# Reading a minibinder interface on a *Leptospira* Lcl-domain protein

The surface covered here is mostly greasy and aromatic, with a few polar spots along its edge. The target is the Lcl C-terminal domain-containing protein from *Leptospira*. Its N-terminal loops offer tryptophan and phenylalanine side chains, a short helix adds valines and a lysine, and one edge carries a pair of neighbouring threonines. Against this sits a 73-residue minibinder made of three helices. Helix 1 runs past the threonines, the lysine and two strand tyrosines, helix 2 lies over the valines, and helix 3 reaches the aromatic loops.

Every structure and outcome below was computed, not measured, so treat the effects as plausible model predictions that nobody has verified.

Target sequence: MKWGRVFLPWFFLGVLSVNAYTGPFTNIGDGTVLDQKSGLVWQRCASGQGSAGDSYTDCSVGAANAVAWTAALAYCNSLNLGGGGWRLPSVKELVSLVDYSKTASPFINQTFFPNAADSYWTSTTHPSGSYKFQAYQVIFTSGTYDTFDKATSAVRVRCVR

Starting binder sequence: QSEFEDLEDYYYLLLLDKAFELLRKNGFSPEEAYEIAEKAAEKFAKEAAENGYYYDLPESDEEFYEEYKDYLQ

Predicted complex (target, then binder):
């Protein structure tokens, strides 16, 4: 890498200790997961997924529902799982679950969020007026994000409170 | 969420992505790169959304670093 004349290695400046991986998490046991860093509580199994005997252990029963954005909003707002107060996460909140330390898909902590689907809606609308028909999704199979048409029933739902 | 929060999220992602990539290229671990980039992105997003500007970041690593180095400290 060429930086012109001489650059001090900037990666040594002010960095003594960092923690860039997700969590730490607590599995509450009622189908919810506490993210101890943020204080947010997450749905363990996504909309449409469950576990045998309402155990919430592996999220292997059913399949993650692919819905349009307005249905995703409505689902989270009406969810009662260990209580109410659920909502669709913002893109910033949902990106906080992307585990950038992993080297293989999916880029999420599978111990706490087992059997995760490909991509999930956020409540964050594209900020440009011309593109307000799009909202952000987070794509855990690639650890990326992009915007997608709100009317298309192709993205899954994981609620937060 | 509000239009202001949507704009703040946009700027957050914009800087997070560019800063993370740059830090990784310069030998930071994924954990270190994310921590530094996330703090920079949060500060940048708050300031940028308050000003109401729509920003494009420099594509050049050198220009990006020179313009944004104070956020990366």
């Amino acid at each position: 890498m060429k930086w012109g004349r001489v650059f001090l290695p900037w990666f040594f400046l002010g960095v003594l200790s960092v923690n860039a991986y997700t969590g730490p998490f607590t599995n509450i046991g009622d189908g919810t997961v506490l993210d101890q860093k943020s204080g947010l509580v997450w749905q363990r199994c996504a909309s449409g997924q469950g576990s045998a005997g309402d155990s919430y252990t592996d999220c292997s029963v059913g399949a993650a529902n692919a819905v349009a954005w307005t249905a995703a909003l409505a689902y989270c707002n009406s969810l009662n799982l260990g209580g109410g107060g659920w909502r669709l996460p913002s893109v910033k909140e949902l990106v906080s679950l992307v585990d950038y330390s992993k080297t293989a898909s999916p880029f999420i902590n599978q111990t706490f969020f087992p059997n995760a689907a490909d991509s999930y809606w956020t409540s964050t609308t594209h900020p440009s007026g011309s593109y307000k028909f799009q909202a952000y999704q987070v794509i855990f199979t690639s650890g990326t994000y992009d915007t997608f048409d709100k009317a298309t029933s192709a993205v899954r739902v994981r609620c937060v409170r | 969420q509000s239009e202001f929060e949507d704009l703040e999220d946009y700027y957050y992602l914009l800087l997070l992505d560019k800063a993370f990539e740059l830090l990784r290229k310069n030998g930071f671990s994924p954990e270190e790169a994310y921590e530094i980039a996330e703090k920079a992105a949060e500060k940048f997003a708050k300031e940028a959304a308050e000003n109401g500007y729509y920003y494009d970041l420099p594509e050049s690593d050198e220009e990006f670093y020179e313009e944004y180095k104070d956020y990366l400290q």

Each mutant was compared with the baseline, meaning the best design up to that point. The starting binder was the first baseline.

## The threonine edge and the first turns of helix 1

The first mutant combined Q1S and Y10F. In the baseline, the binder's Gln1 hydrogen-bonded to the target's Thr124, and the binder's Tyr10 lay against the target's Pro127. Predicted binding was far weaker, and the baseline stayed as it was. The model could no longer place the binder reliably, so there are no new contacts to read. Serine is shorter than glutamine and may not have reached Thr124, but the two mutations came together and the blame can't be divided.

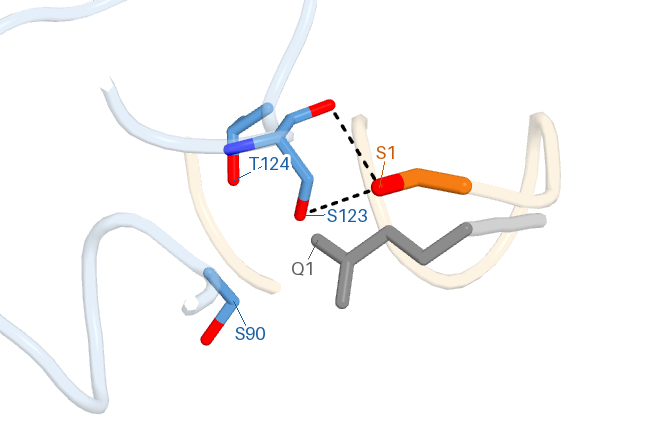
Close-up of Q1S with the old side chain in gray, the new one in orange and the target's Ser90, Ser123 and Thr124 in blue. Here and below, any dashes link polar atoms that lie close in one sampled model; the text counts only contacts that most of the models share.

The next mutant paired D6Y with E31V. The binder's Asp6 rested against Thr124 and Thr125 of the target and hydrogen-bonded to the backbone of Thr125. On helix 2, the binder's Glu31 touched the target's Ala20, Tyr21 and Ser101. This mutant was far inferior by the score, and the baseline was kept. Once again no trustworthy placement came out. Tyrosine is much larger than aspartate and carries no charge, which probably suits a small polar site poorly, though E31V may have contributed.

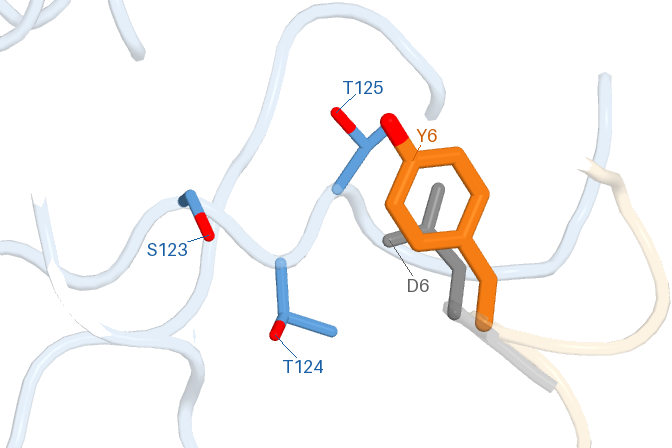
Close-up of D6Y with the target's Ser123, Thr124 and Thr125.

Then came D9G with F20Y. The binder's Asp9 contacted the target's Val91 and Thr124, with a hydrogen bond to the latter, while the binder's Phe20 sat against the target's Tyr100. The result was a large predicted loss, and neither mutation was carried forward. The binder's position became uncertain here too. Glycine has no side chain with which to replace aspartate's contacts, a likely part of the problem, but F20Y was never separated from it.

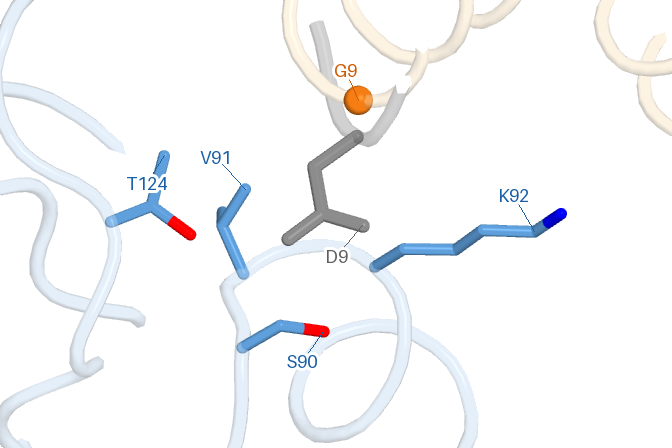
Close-up of D9G with the target's Ser90, Val91, Lys92 and Thr124.

## Around the target's Lys92

E38F was made alone. The binder's Glu38, on helix 2, had only a marginal contact with the target's Lys92. Predicted affinity was essentially unchanged, so the baseline stood. Phe38 found no lasting partner on the target, and elsewhere the binder's Asp6 lost its packing against Thr124. A large hydrophobic side chain probably adds little when it has nothing to lie against.

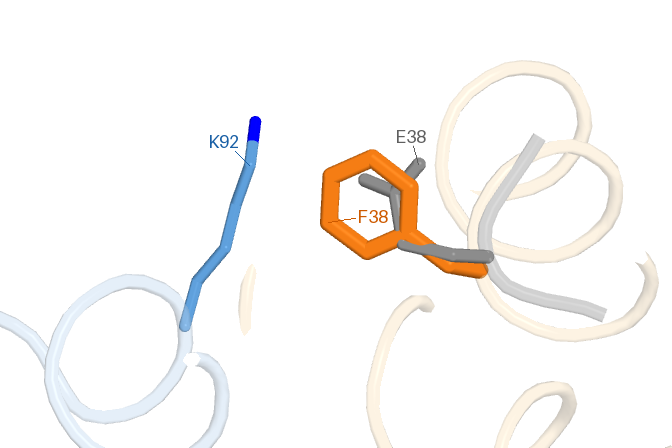
Close-up of E38F with the target's Lys92.

The following mutant carried Y10H and Y12F, both on helix 1. Tyr10 still touched the target's Pro127, and the binder's Tyr12 lay along the target's Lys92. Predicted affinity was higher, and both mutations went into the new baseline. His10 kept the Pro127 contact and added a hydrogen bond to the target's Tyr136, while Phe12 stayed against Lys92. The extra polar contact from histidine may have helped, but the pair was scored together and neither mutation can claim the gain.

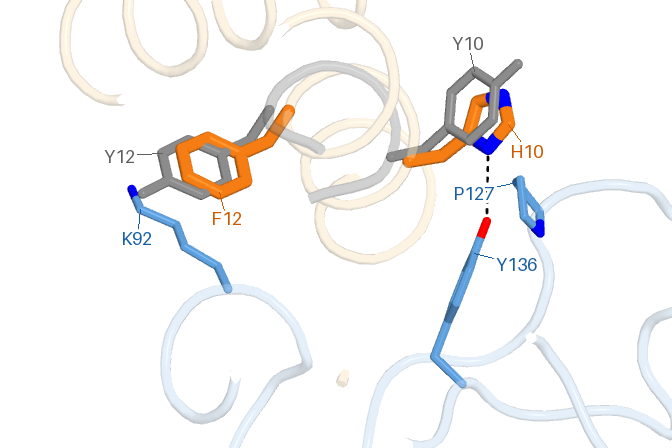
Close-up of Y10H and Y12F with the target's Lys92, Pro127 and Tyr136.

## Helix 3, and back to the threonine edge

D61F and F64Y both fell on helix 3. Neither the binder's Asp61 nor its Phe64 had a steady contact with the target. This mutant is expected to reduce affinity, and the baseline did not change. The new side chains also found no partners, yet the whole binder shifted and its Tyr65 came away from the target's Trp3. The contacts don't show why the binder moved.

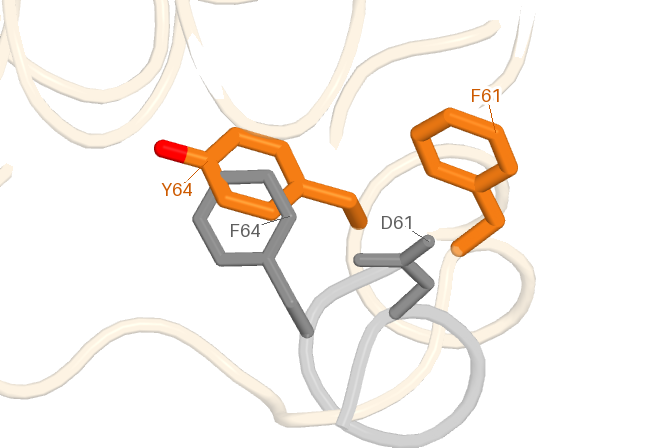
Close-up of D61F and F64Y, with the old binder laid onto the new pose and no target residue close enough to be drawn.

Another pair was D6N with D61N. Asp6 still held the threonine edge through Thr124, Thr125 and the backbone of Thr125, while Asp61 touched nothing on the target. The mutant was inferior by the score and was dropped. Asn6 kept its hydrogen bond to the Thr125 backbone and its packing on Thr125, but no longer packed on Thr124. The binder's Phe28 and Leu72 both gained contact with the target's Phe7, which evidently did not compensate. Each mutation removed a negative charge, and that may have mattered, but the data don't say at which position.

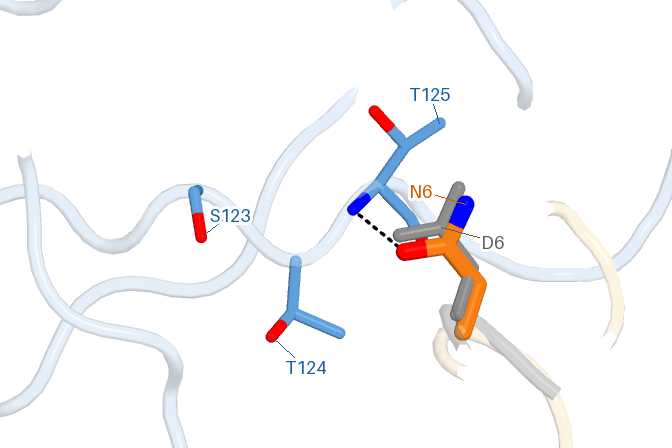
Close-up of D6N with the target's Ser123, Thr124 and Thr125.

E3L and D9Y were made together on helix 1. The binder's Glu3 formed a salt bridge with the target's Lys132, and Asp9 had its contacts with Val91 and Thr124, including the hydrogen bond. Predicted binding was much weaker, leaving the baseline in place. No dependable placement was found. Leucine cannot form a salt bridge, and tyrosine is far bulkier than aspartate, so either mutation could plausibly have done harm.

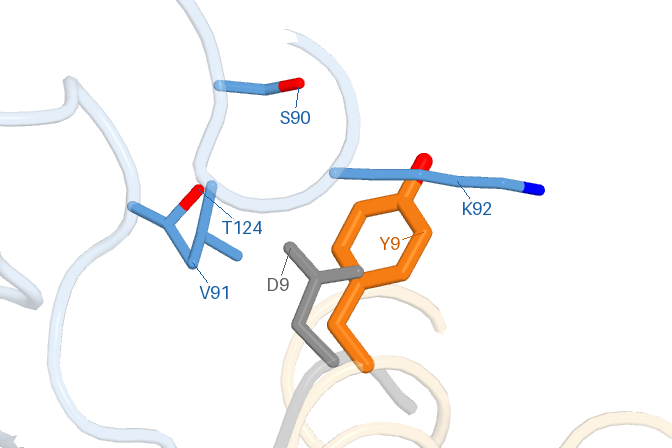
Close-up of D9Y with the target's Ser90, Val91, Lys92 and Thr124.

Q1Y was tested by itself. The residue at stake was Gln1, with its hydrogen bond to the target's Thr124. A large predicted loss followed, and Gln1 was retained. Tyr1 had no lasting contact with the target at all. With no second mutation to share the blame, this shows that the model tolerated tyrosine badly here, perhaps because of its bulk. The drop still looks larger than one lost hydrogen bond would explain.

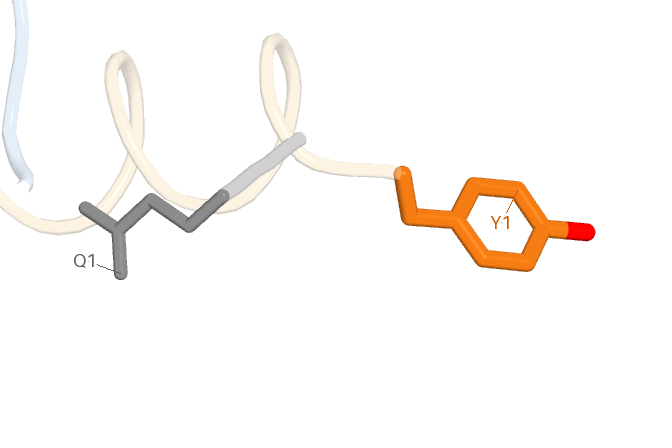
Close-up of Q1Y, with the old binder laid onto the new pose and no target residue close enough to be drawn.

## Helix 2 over the target's valines

E38F came up again, now on the baseline containing His10 and Phe12. In this setting Glu38 only grazed the target's Lys37. This time the mutation brought a predicted gain, and Phe38 joined the baseline. The binder shifted, and Phe38 settled against the target's Val95 and Ser96. The binder's Phe12 also reached Val95, and its Tyr34 touched Val98 and hydrogen-bonded to the backbone of Val95. In exchange, Asp6 lost its packing on Thr124 and His10 its hydrogen bond to Tyr136. The likely reason is that a hydrophobic ring now had a hydrophobic neighbour, which it had lacked when the same mutation was made on the starting binder.

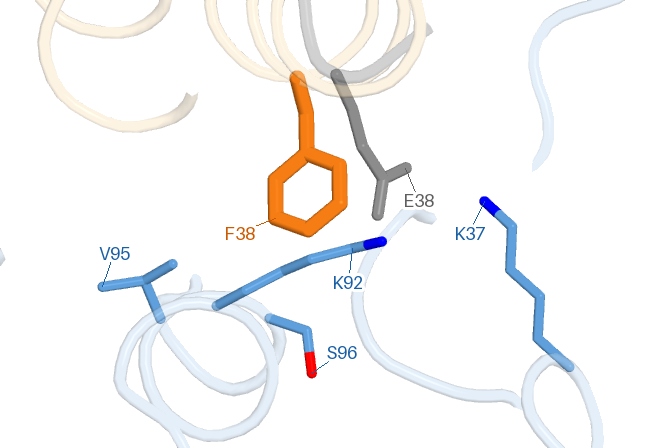
Close-up of E38F with the target's Lys37, Lys92, Val95 and Ser96.

D17Q and Y65F touched two separate regions. The binder's Asp17 packed against the target's Tyr145 and hydrogen-bonded to it, while the binder's Tyr65 lay on the target's Trp3 and Leu8. Predicted affinity was about level with the baseline, which was kept. Gln17 had only a slight contact with Tyr145. Phe65 held on to Trp3 and Leu8 and added the target's Phe7 and Phe11. Other new contacts ran from the binder's Leu23 to the target's Phe12, from Glu32 to Val18 and from Gln73 to Phe11. Weaker contact at one site may have offset the added aromatic packing at the other.

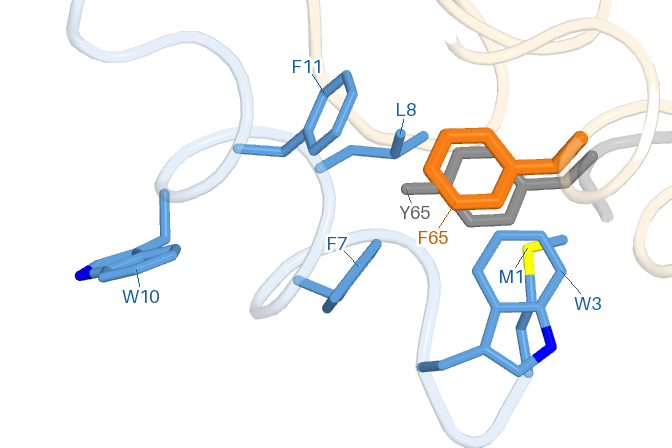
Close-up of Y65F with the target's Met1, Trp3, Phe7, Leu8, Trp10 and Phe11.

G27Y and F28M changed the loop between helices 1 and 2. The binder's Gly27 had no steady target contact, whereas its Phe28 lay against the target's Phe11. Predicted affinity was far lower, and the loop was left alone. Neither new side chain made a lasting contact, and the binder shifted. Glu8 and Asp9 formed salt bridges with the target's Lys92, and Phe38 moved onto that lysine. Meanwhile Leu22 lost Trp3, Glu31 lost Ser101, and Tyr34 lost its hydrogen bond to the Val95 backbone. Methionine lacks the aromatic ring that had faced Phe11, which may be part of the cause, but G27Y can't be excluded.

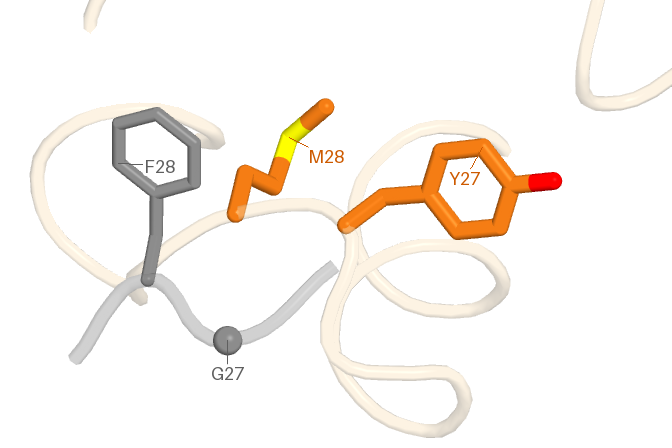
Close-up of G27Y and F28M, with the old binder laid onto the new pose and no target residue close enough to be drawn.

D17K was combined with Y34F. Asp17 packed against and hydrogen-bonded to the target's Tyr145. Tyr34 touched Val98 and Tyr100 and hydrogen-bonded to the backbone of Val95. The mutant was superior by the score, and both mutations entered the baseline. Lys17 still lay against Tyr145, now with a hydrogen bond from its own backbone. Phe34 gave up the hydrogen bond but covered Tyr21, Val95, Val98 and Tyr100. Leu7 regained Pro127, His10 regained its hydrogen bond to Tyr136, and Leu16 reached Tyr145, while Phe12 lost Val95 and Leu13 lost a backbone hydrogen bond to Tyr145. Losing a hydroxyl probably costs little in such hydrophobic surroundings, but the gain belongs to the pair.

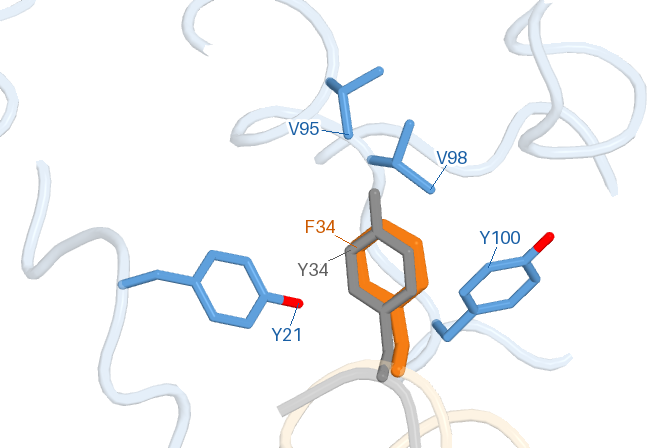
Close-up of Y34F with the target's Tyr21, Val95, Val98 and Tyr100.

## The rim: Glu3, Glu31 and Glu47

E3P and E31D were made together. Glu3 held its salt bridge to the target's Lys132, and Glu31 touched Tyr100 and Ser101. Predicted binding was roughly the same, so the baseline stood. Pro3 had no steady contact. Asp31 kept both of its partners but sat near the target's Asp99, which has the same charge, and Lys17 lost its packing on Tyr145. The salt bridge may therefore have been worth little in the model, unless E31D masked its loss.

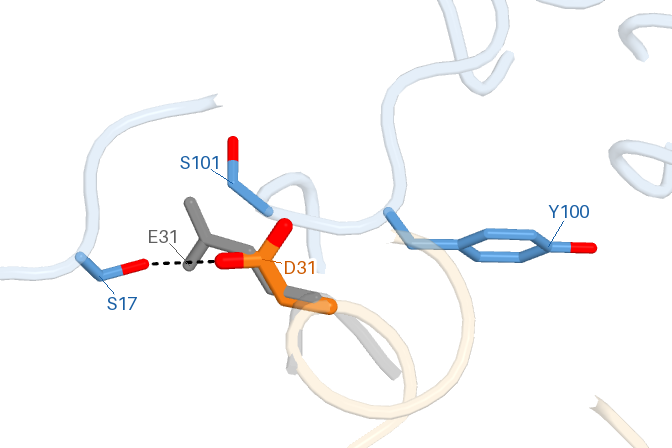
Close-up of E31D with the target's Ser17, Tyr100 and Ser101.

E47D altered a helix 2 residue, Glu47, that had no steady contact with the target. The score hardly moved, and Glu47 stayed. Asp47 made no contact either. New contacts formed around the target's Arg5: a hydrogen bond from the backbone of Gly27, packing by Phe28 and a salt bridge from Glu32. They brought no clear predicted benefit. Both the old and new side chains are acidic, so a small effect away from the interface is unsurprising.

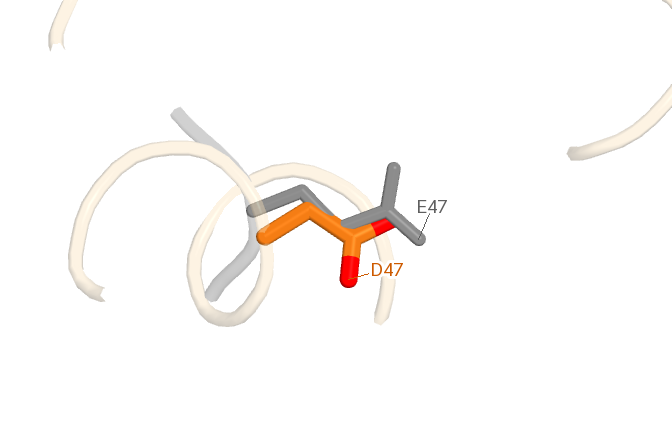
Close-up of E47D, with no target residue close enough to be drawn.

D6Y was made again, this time with F38N. Asp6 once more had Thr124, Thr125 and the backbone hydrogen bond, and Phe38 packed on Tyr21, Val95 and Ser96. Predicted binding was far weaker, and the baseline survived. The model had no firm placement to offer. Asparagine is polar and smaller than phenylalanine, a poor substitute beside Val95, while D6Y again put a bulky ring at the threonine edge. Either or both may be responsible.

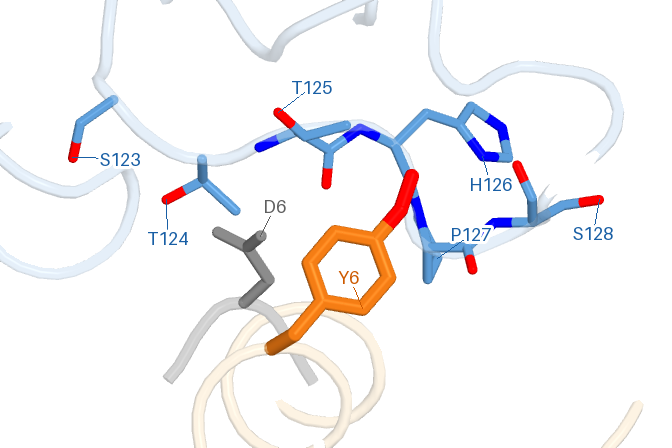
Close-up of D6Y with the target's Ser123, Thr124, Thr125, His126, Pro127 and Ser128.

E31D was also made on its own. Glu31 had the same two partners, Tyr100 and Ser101. Predicted affinity showed no real change, and Glu31 remained. Asp31 kept both contacts, again close to the like-charged Asp99, while Lys17 lost Tyr145, and Leu22 and Asn26 lost Trp3. The two acids differ by little more than length, which fits the small effect. It also makes it less likely that E31D had been hiding a large cost of E3P.

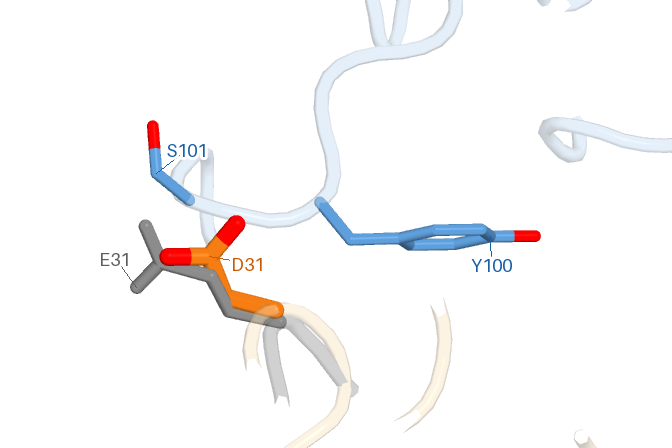
Close-up of E31D with the target's Tyr100 and Ser101.

The overall best design was therefore the starting binder with Y10H, Y12F, D17K, Y34F and E38F. Its predicted affinity was far higher than that of the starting binder.

Final binder sequence: QSEFEDLEDHYFLLLLKKAFELLRKNGFSPEEAFEIAFKAAEKFAKEAAENGYYYDLPESDEEFYEEYKDYLQ

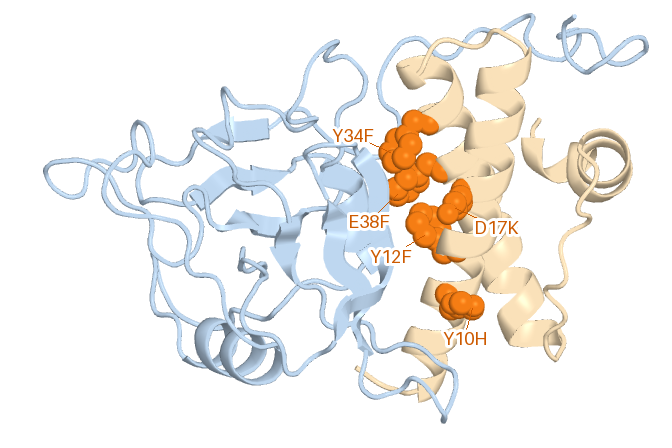
The whole final complex, with the target in pale blue, the binder in pale orange and the side chains that differ from the start as orange spheres.

## What this target wants from a binder

The predictions favor hydrophobic aromatic side chains on helix 2, facing the target's Val95, Val98, Tyr21 and Tyr100. Phe38 has the clearest support, since E38F helped alone, but only after the binder had changed elsewhere. Phe34 fits the same pattern, although it arrived with D17K.

At the threonine edge, they favor keeping Gln1, Asp6 and Asp9, small or medium polar residues that meet Thr124 and Thr125. Tyrosine is best avoided at all three. The evidence is direct for position 1, while at positions 6 and 9 every change came with a partner. Even the mild D6N was part of a weaker mutant.

Along helix 1, His10 beside Pro127 and Tyr136, Phe12 on Lys92 and Lys17 beside Tyr145 all belong to the best design, but none was tested alone. Phe28 in the loop and an aromatic residue at position 65 suit the target's aromatic loops. Changing Gly27 and Phe28 together was costly, while Y65F looked neutral alongside D17Q.

The rim appears more forgiving. Position 31 accepted either acid, and the salt bridge from Glu3 to Lys132 seems dispensable, though E3L did appear in a failed pair. Helix 3 deserves some caution, because D61F with F64Y weakened predicted binding without either residue touching the target.